A lone phenylalanine sat among the lysines and acidic residues of this site, a patch of strands and loops on a Bacteroides alpha-L-fucosidase domain protein. The binder was a nanobody of 115 residues. Every structure and binding outcome here was computed, and none was measured.

Target sequence: MPALPDAWKDGSISGICAKGNFEVDLSWKNGQLAEATIFSKAGEPCTVRYGDKTLSFKTSKGKVYKLALDADRLVIK

Starting nanobody: QVQLQESGGGLVQPGGSLRLSCAASGSISGILQMGWYRQPPGKQREWVATILDNGRRVYADSVKGRFAISRDNAKNTVYLQMNDLKPEDTAVYYCNAQSTEYDSWGQGTQVTVSS

Predicted starting complex, target first:
């Protein structure tokens, strides 16, 4: 399952390969997650952990899922 | 909304090449990815290749090294260059565009790889 950095100021990173055949791009601002973009290569269920927050959701092959924080909760946009 | 029109399919011999085009019209802002799927005769539709909004390209293992996806932003067109074609590549190829609210599909273009 994808793991997101906890304490990064402003920045981005792209092309991270994650267990379950996910490719992940991350950006964050002021030390918090701004957006995670998750591409599902295998269509497997995805679980994302960011600090003490966790979100699980179903995926389809070839589809993109954008995650962000909304009111301190990890949500799919 | 986005409308998609595929072209470039046809009959080709094994080892040959084809280039598929997918022209997008309408509003293309907010598109997260564009990509290609295919449906072989009697089988389920399967993912082939994707180009993300940041330009990264991702391929199914079965086509990696043989197919190349690209995008011409000025023409709002995504291409699939298919090289070293094999009989198992025979399928209807569908263009797909994903946004946060919609999944848009083209009508499909037939590719047949046969002697």
């Amino acid at each position: 399952m994808p793991a997101l950095p906890d304490a990064w100021k402003d920045g981005s990173i792209s092309g991270i390969c994650a267990k379950g055949n996910f490719e992940v791009d991350l950006s964050w601002k002021n030390g918090q997650l701004a957006e995670a973009t998750i591409f599902s290569k295998a269509g497997e269920p995805c679980t994302v952990r960011y600090g003490d927050k966790t979100l699980s959701f179903k995926t389809s092959k070839g589809k993109v899922y954008k995650l962000a924080l909304d009111a301190d909760r990890l949500v799919i946009k | 909304q986005v409308q998609l029109q595929e072209s470039g399919g046809g009959l080709v011999q094994p080892g040959g090449s084809l280039r598929l085009s997918c022209a997008a019209s309408g509003s293309i802002s907010g598109i997260l990815q564009m990509g290609w799927y295919r449906q072989p005769p009697g089988k389920q539709r399967e993912w082939v290749a994707t180009i993300l909004d940041n330009g990264r390209r991702v391929y199914a293992d079965s086509v990696k090294g043989r197919f190349a996806i690209s995008r011409d932003n000025a023409k709002n067109t995504v291409y699939l260059q298919m090289n070293d074609l094999k009989p198992e590549d025979t399928a209807v190829y569908y263009c797909n565009a994903q946004s946060t609210e919609y999944d848009s599909w083209g009508q499909g273009t037939q590719v047949t790889v046969s002697s």

Numbering is sequential along each chain and follows no antibody scheme. In the starting model, binder W47, T50, L52 and V58 gathered around that phenylalanine, target F39. Salt bridges joined binder R56 to target E23 and D25, binder D53 to target K66, and binder D103 to target K63. Each mutant was made from the best design so far, called the parent, and compared with it.

## Mutant 1

L32G/N54R/D103Q was worth a look, because it sharply impaired predicted binding. In the parent, L32 in CDR1 lay against target V64 and K66, N54 in CDR2 hydrogen-bonded to target D25, and D103 in CDR3 paired with target K63. The mutant could not be placed reliably. Lost packing and a neutralized acid were both plausible causes.

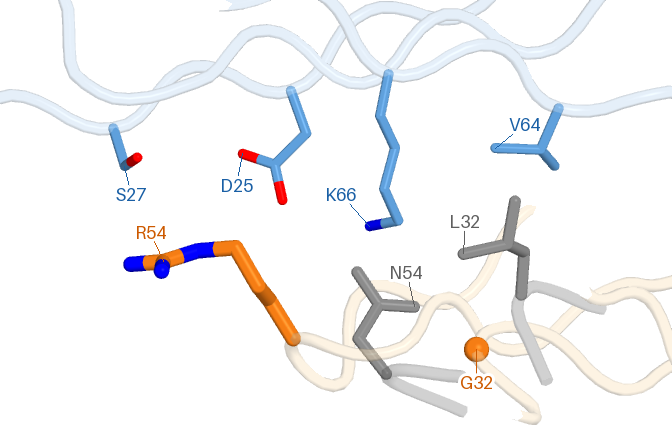
N54R and L32G near target D25, V64 and K66, with old side chains in gray, new ones in orange and target residues in blue. In every panel, a dashed line is a polar contact in that particular model; a bond that most other predictions lack is treated as absent in the text.

## Mutant 2

The binder with V58L/Y59F/Q98N was a weaker predicted hit than the parent. V58 in CDR2 had fitted against target E23, F39 and K41, while Y59 only grazed that lysine. Q98 in CDR3 had hydrogen-bonded to the backbone of target V64, which the shorter asparagine may have failed to reach, although no dependable pose was available to check.

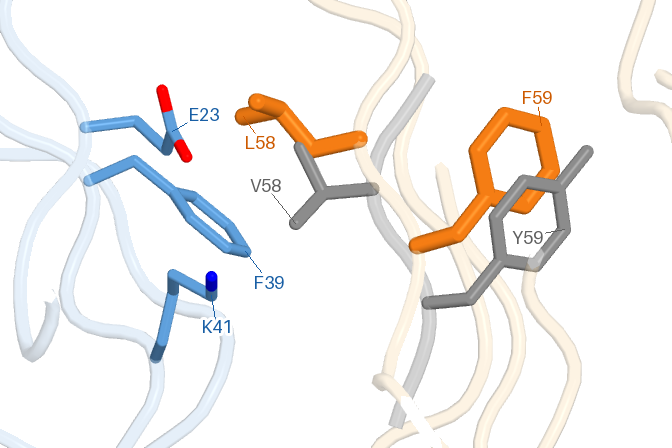
V58L and Y59F beside target E23, F39 and K41.

## Mutant 3

In the L32I/L52N/R56Y variant, the binder's modelled hold on the target was far weaker. The substitutions put a polar amide where L52 had touched target F39 and removed the charge that R56 had offered target E23 and D25. The new contacts were uncertain, and the loss could not be assigned to one change.

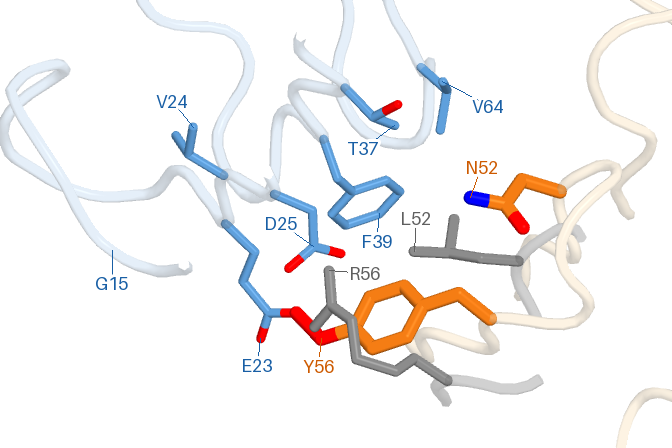
R56Y and L52N with target E23, D25 and F39.

## Mutant 4

L32D/L52T/R56D/N96D was notable for greatly impairing predicted binding. It removed the leucines that had covered target V64 and F39, placed an acid at binder position 56 near target E23 and D25, and charged the residue that had hydrogen-bonded to target K63. No trustworthy pose emerged, but trading nonpolar packing for groups that prefer water may have been costly.

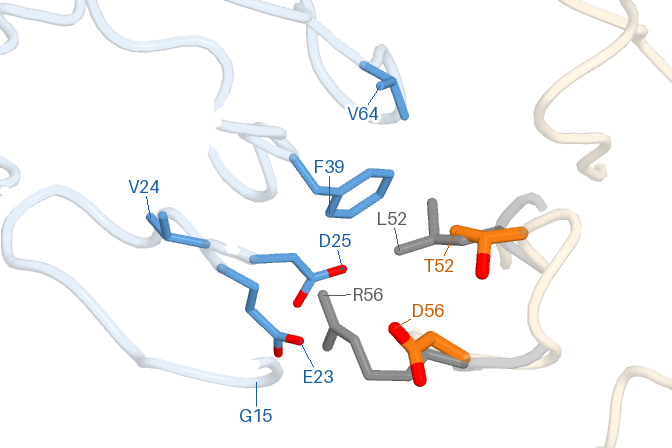
R56D and L52T laid onto the parent's pose, near target E23, D25 and F39.

## Mutant 5

The binder with L32I/R56Y/Y59P/N96Y was predicted to be a comparable hit to the parent, which was kept. I32 still met target V64 and K66, Y56 gave up the salt bridges and only brushed target E23, and P59 made no lasting contact. Y96 leaned on target K63 in place of a hydrogen bond, and binder Q33 gained a bond to the backbone of target G62.

The arginine was therefore dispensable in this combination. Since mutant 3 shared L32I/R56Y, suspicion there shifted toward L52N, though the other changes here may have compensated.

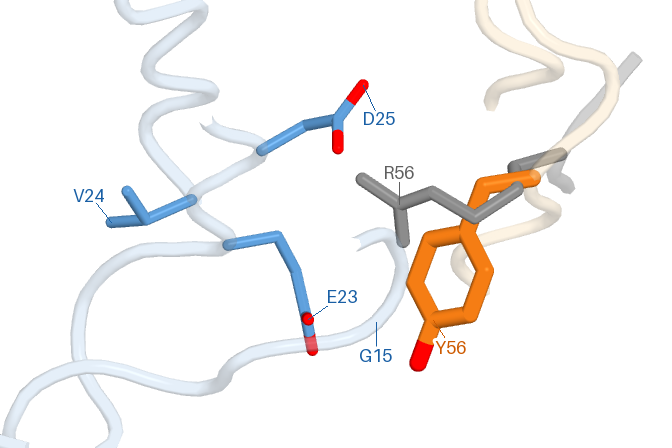
R56Y facing target G15, E23 and D25.

## Mutant 6

In the D53T/R56Y/V58I/D103T variant, the computed hold on the target was much weaker. Binder D53, R56 and D103 had supplied the salt bridges, and all became neutral while the side chain at 58 grew beside target F39. The pose was unresolved. Given the tolerance of R56Y in mutant 5, the lost acids or the larger isoleucine seemed likelier causes.

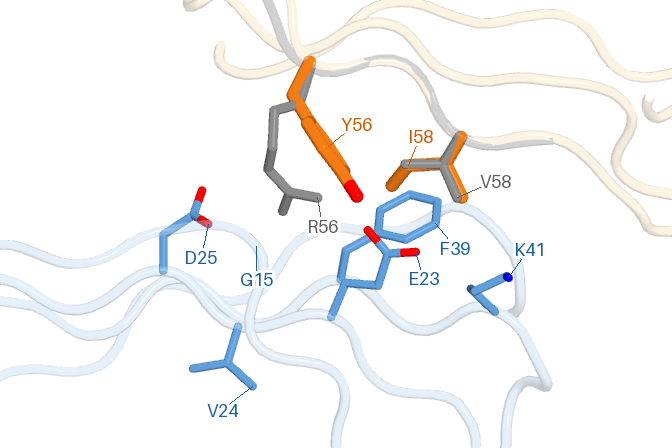
R56Y and V58I superimposed on the parent's pose, beside target E23, D25, F39 and K41.

## Mutant 7

L32F/R56F/N96Y merited attention because it impaired predicted binding. Aromatic rings replaced the residues facing target V64, the E23 and D25 pair, and K63, and the binder found no convincing placement. N96Y had been accommodated in mutant 5, which pointed tentatively to one of the phenylalanines.

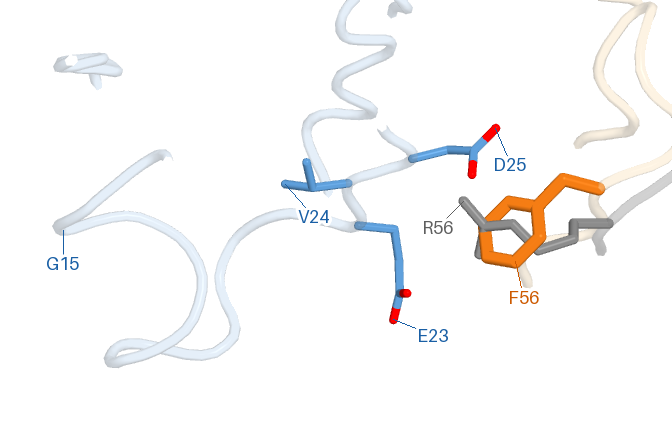
R56F near target G15, E23 and D25.

## Mutant 8

The binder with L32F/V58I/Y59M was a weaker computed hit than the parent. It enlarged the side chains that had rested on target V64 and F39 and replaced the peripheral tyrosine near target K41. L32F and V58I had each appeared in an earlier loss, suggesting that extra hydrophobic bulk alone did not help, but the geometry was too uncertain to show a clash.

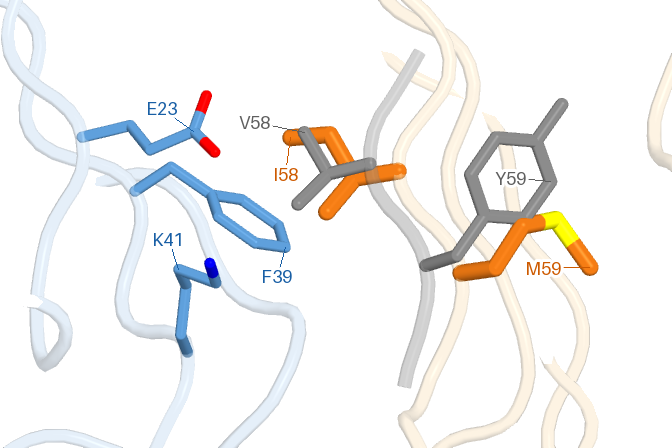
V58I and Y59M with target E23, F39 and K41.

## Mutant 9

In the L32M/L52I/R56E variant, the predicted hold was essentially unchanged, and the parent stayed. M32 preserved the packing against target V64 and K66, and I52 reached target V64 as well as F39. Binder W47 lost its contact with target K41.

E56 lay against target E23, putting like charges together where a salt bridge had been. The contacts did not explain why this cost so little, unless the wider packing of I52 offset it.

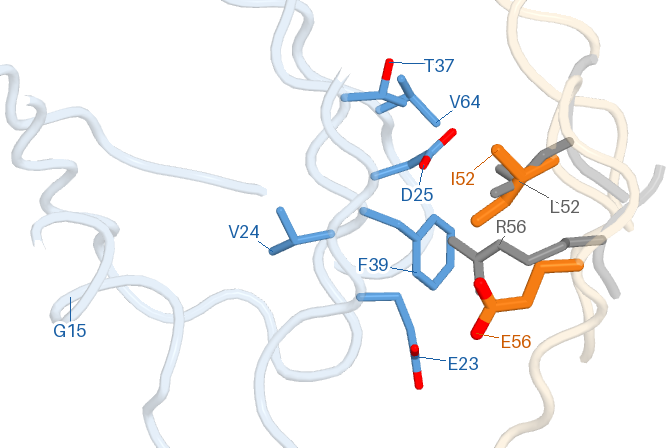
R56E and L52I among target E23, D25, F39 and V64.

## Mutant 10

L32I/L52E/D103N was instructive because it severely impaired modelled binding. L32I had been tolerated before, whereas L52E put a charge where leucine had met the ring of target F39, and D103N neutralized the partner of target K63. Either could have accounted for the loss, and there was no reliable structure to separate them.

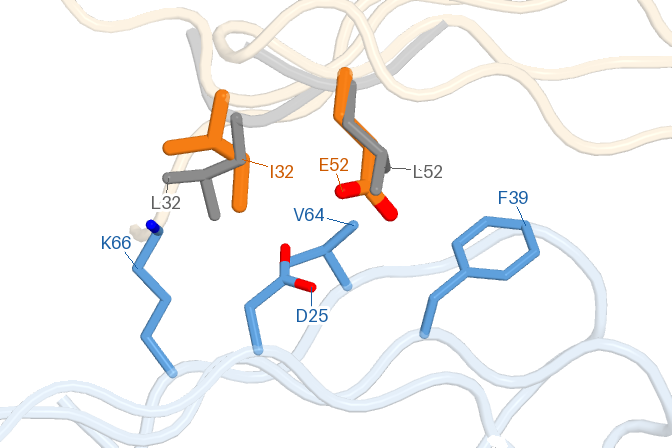
L52E and L32I laid onto the parent's pose, near target F39, V64 and K66.

## Mutant 11

The binder with L32F/V58T/D103G was a far weaker predicted hit than the parent. Threonine kept the shape of V58 but brought a hydroxyl toward target F39, and glycine removed the side chain that had paired with target K63. The new contacts could not be established. Every mutant so far that lacked D103 had fallen steeply, always with other substitutions present.

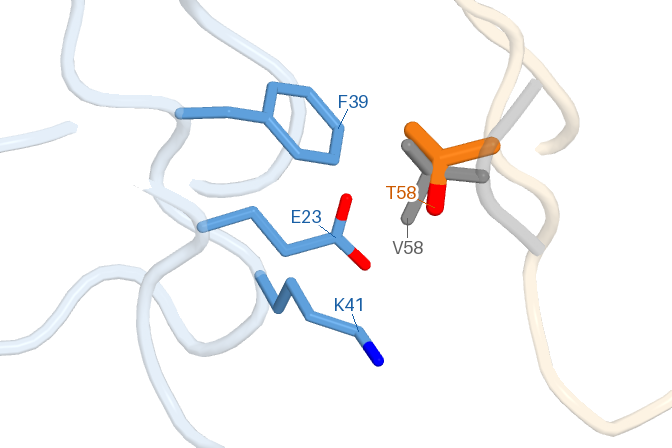
V58T beside target E23, F39 and K41.

## Mutant 12

In the L32Q/Q33G/R57T/V58Y variant, the binder's predicted hold was far stronger, and it became the parent. Y58 lay against target E23 and F39, without valine's contact to K41. In CDR1, Q32 kept target K66 but left V64, which G33 only skimmed. T57, like the arginine before it, had no stable target contact.

Elsewhere, binder T50 gained a hydrogen bond to the backbone of target G62, and L52 met target V64. Binder W47, N54 and R56 lost their contacts with target K41, D25 and G15, respectively. An aromatic partner for F39 and a smaller residue at binder position 33 may have let the surfaces settle differently, but no substitution was tested alone.

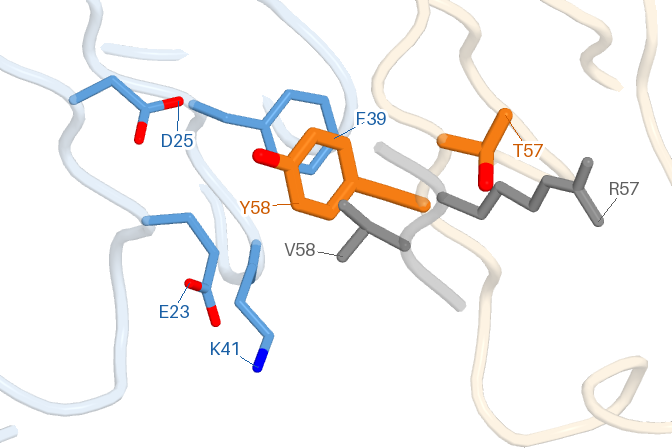
V58Y and R57T with target E23, D25, F39 and K41.

## Mutant 13

G33P/T50I/N96Y/D103N deserved a look, because it impaired predicted binding relative to the new parent. I50 still touched target F39 but, lacking a hydroxyl, lost the bond to the G62 backbone. Y96 exchanged a hydrogen bond with target K63 for packing, N103 scarcely reached that lysine, and binder D53 lost its salt bridge to target K66.

There were gains too: P33 met target V64, W47 engaged target K41, and R56 paired with target E23. These apparently did not make up for the polar contacts lost along the target strand from G62 to K66.

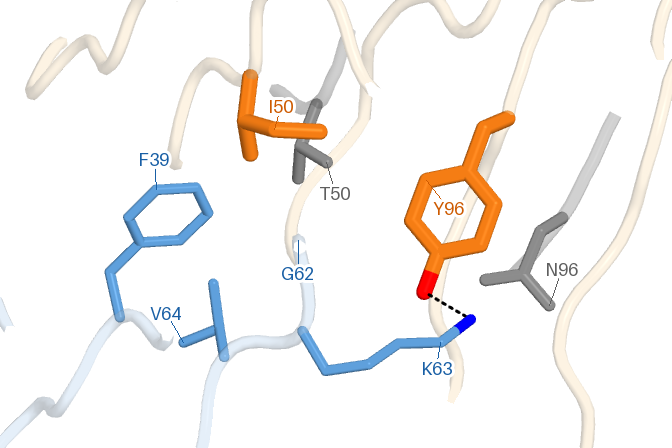
T50I and N96Y near target F39, G62, K63 and V64.

## Mutant 14

The binder with Q32V/R56A/Y58L/N96K was a much weaker modelled hit than the parent. It gave up the tyrosine against target F39 and the salt bridge to target D25, shortened the residue beside target K66, and set a lysine near target K63. Lost contacts and charge repulsion were reasonable explanations, though the binder had no well-defined pose.

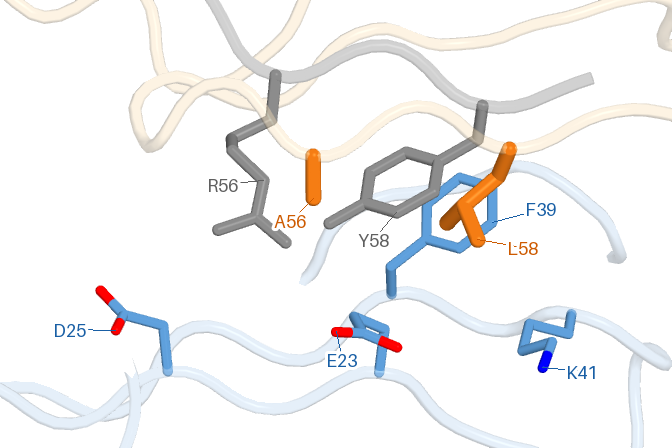
Y58L and R56A with target E23, D25 and F39.

## Mutant 15

In the Q32L/G33A/D53E/Y58D variant, the computed hold was weaker. L32 recovered target V64, which A33 hardly touched. D58 contacted target F39 and formed a salt bridge with K41, while binder N54 bonded to target D25 and R56 paired with target E23. However, E53 no longer held target K66 despite keeping its charge. The aromatic ring at 58 or the exact reach of D53 may have mattered more than the added polar contacts.

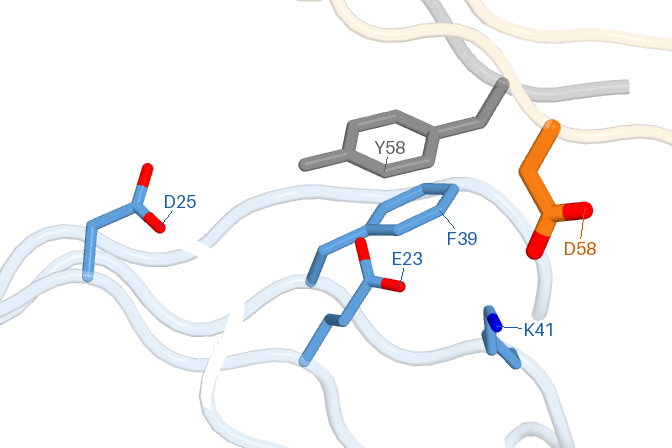
Y58D beside target E23, F39 and K41.

## Mutant 16

G33L/D53N/Y58I was of interest because it drastically impaired predicted binding. It added bulk near target V64, neutralized the partner of target K66, and replaced the ring against target E23 and F39 with a branched aliphatic chain. No credible pose resulted. As in mutant 15, binder positions 33, 53 and 58 changed together, so their effects remained entangled.

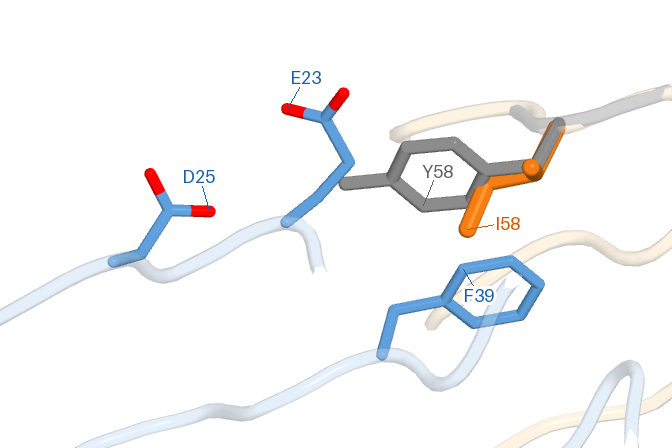
Y58I superimposed on the parent's pose, near target E23, D25 and F39.

## Mutant 17

The binder with T50D/L52I/T100S was predicted to be a far weaker hit than the parent. T50 had touched target F39 and bonded to the G62 backbone, L52 had met target V64, and T100 in CDR3 had rested on target K77. The mutant's placement was unclear. Burying an acid beside F39 seemed the likeliest problem, since T100S was conservative and L52I had been tolerated on the earlier parent.

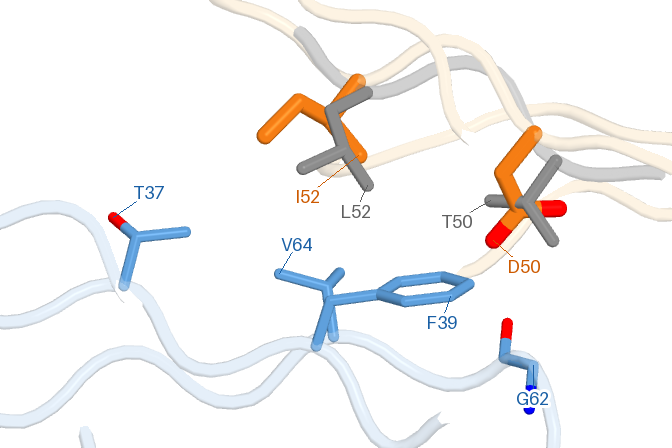
L52I and T50D among target T37, F39, G62 and V64.

## Mutant 18

In the Q32M/G33D/D103S variant, the modelled hold was far weaker. Methionine at 32 had been accommodated in mutant 9, but G33D brought a charge toward the nonpolar target V64, and D103S removed the salt bridge to target K63. Those changes were the natural suspects, although no firm pose supported either.

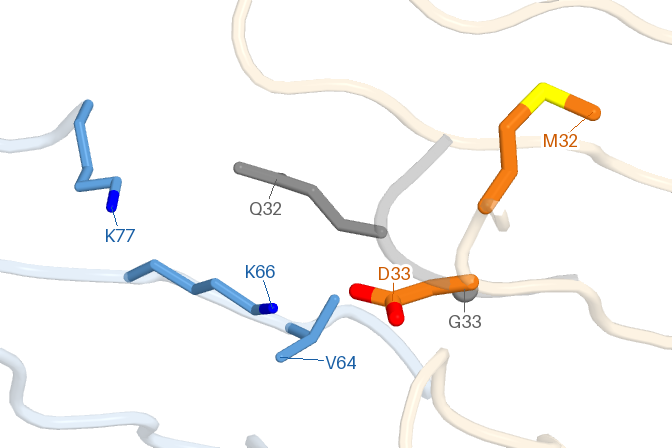
Q32M and G33D laid onto the parent's pose, near target V64, K66 and K77.

## Mutant 19

I28T/R56K/E101F was worth a look, because it improved predicted binding, and it was carried forward. K56 kept the salt bridge that arginine had made with target D25. Neither position 28 in CDR1 nor 101 in CDR3 touched the target consistently, before or after. Binder Q98 gained a hydrogen bond to the backbone of target G62 and stopped packing against V64, while binder N96 lost its bond to target K63. These small shifts did not clearly explain the gain, which may have come indirectly through loop shape.

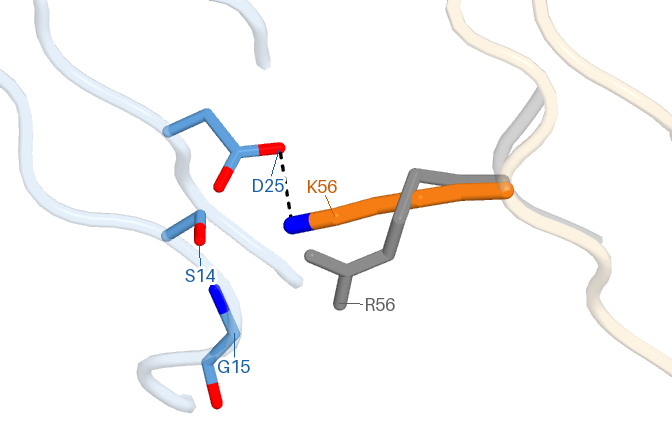
R56K with target S14, G15 and D25.

## The resulting design

Mutant 19 was the best design overall, carrying I28T/L32Q/Q33G/R56K/R57T/V58Y/E101F. Its predicted binding was far better than that of the starting nanobody, with moderate confidence in the modelled interface.

Final nanobody: QVQLQESGGGLVQPGGSLRLSCAASGSTSGIQGMGWYRQPPGKQREWVATILDNGKTYYADSVKGRFAISRDNAKNTVYLQMNDLKPEDTAVYYCNAQSTFYDSWGQGTQVTVSS

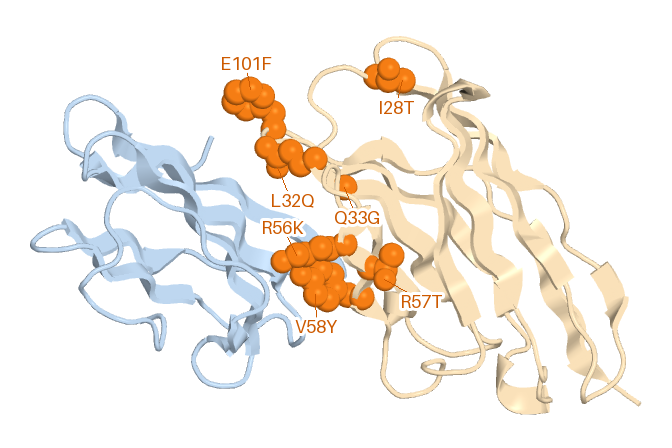
The whole final complex, with the target in pale blue, the binder in pale orange and side chains that differ from the start as orange spheres.

## What the target favored

The predictions favored an uncharged cluster around target F39 and V64, made of binder W47, a small hydroxyl-bearing T50, an aliphatic residue at 52 and tyrosine at 58. Beside it, binder Y37, T50 and Q98 hydrogen-bonded to the target backbone between K61 and V64, while Q32 and T100 bonded to the backbone of target K77.

They also favored aspartates at binder positions 53 and 103, facing target K66 and K63. The best design paired K56 with target D25 and kept glycine at 33, although position 56, like 32, accepted varied side chains in some combinations.

Because substitutions always came in groups, the warnings remained inferences. The predictions argued against replacing either aspartate, even with glutamate at 53, and against polar residues at 52, an acid at 50, phenylalanine at 32, or exchanging G33 for something larger. Once tyrosine was in place at 58, they favored keeping it over an aliphatic or acidic side chain.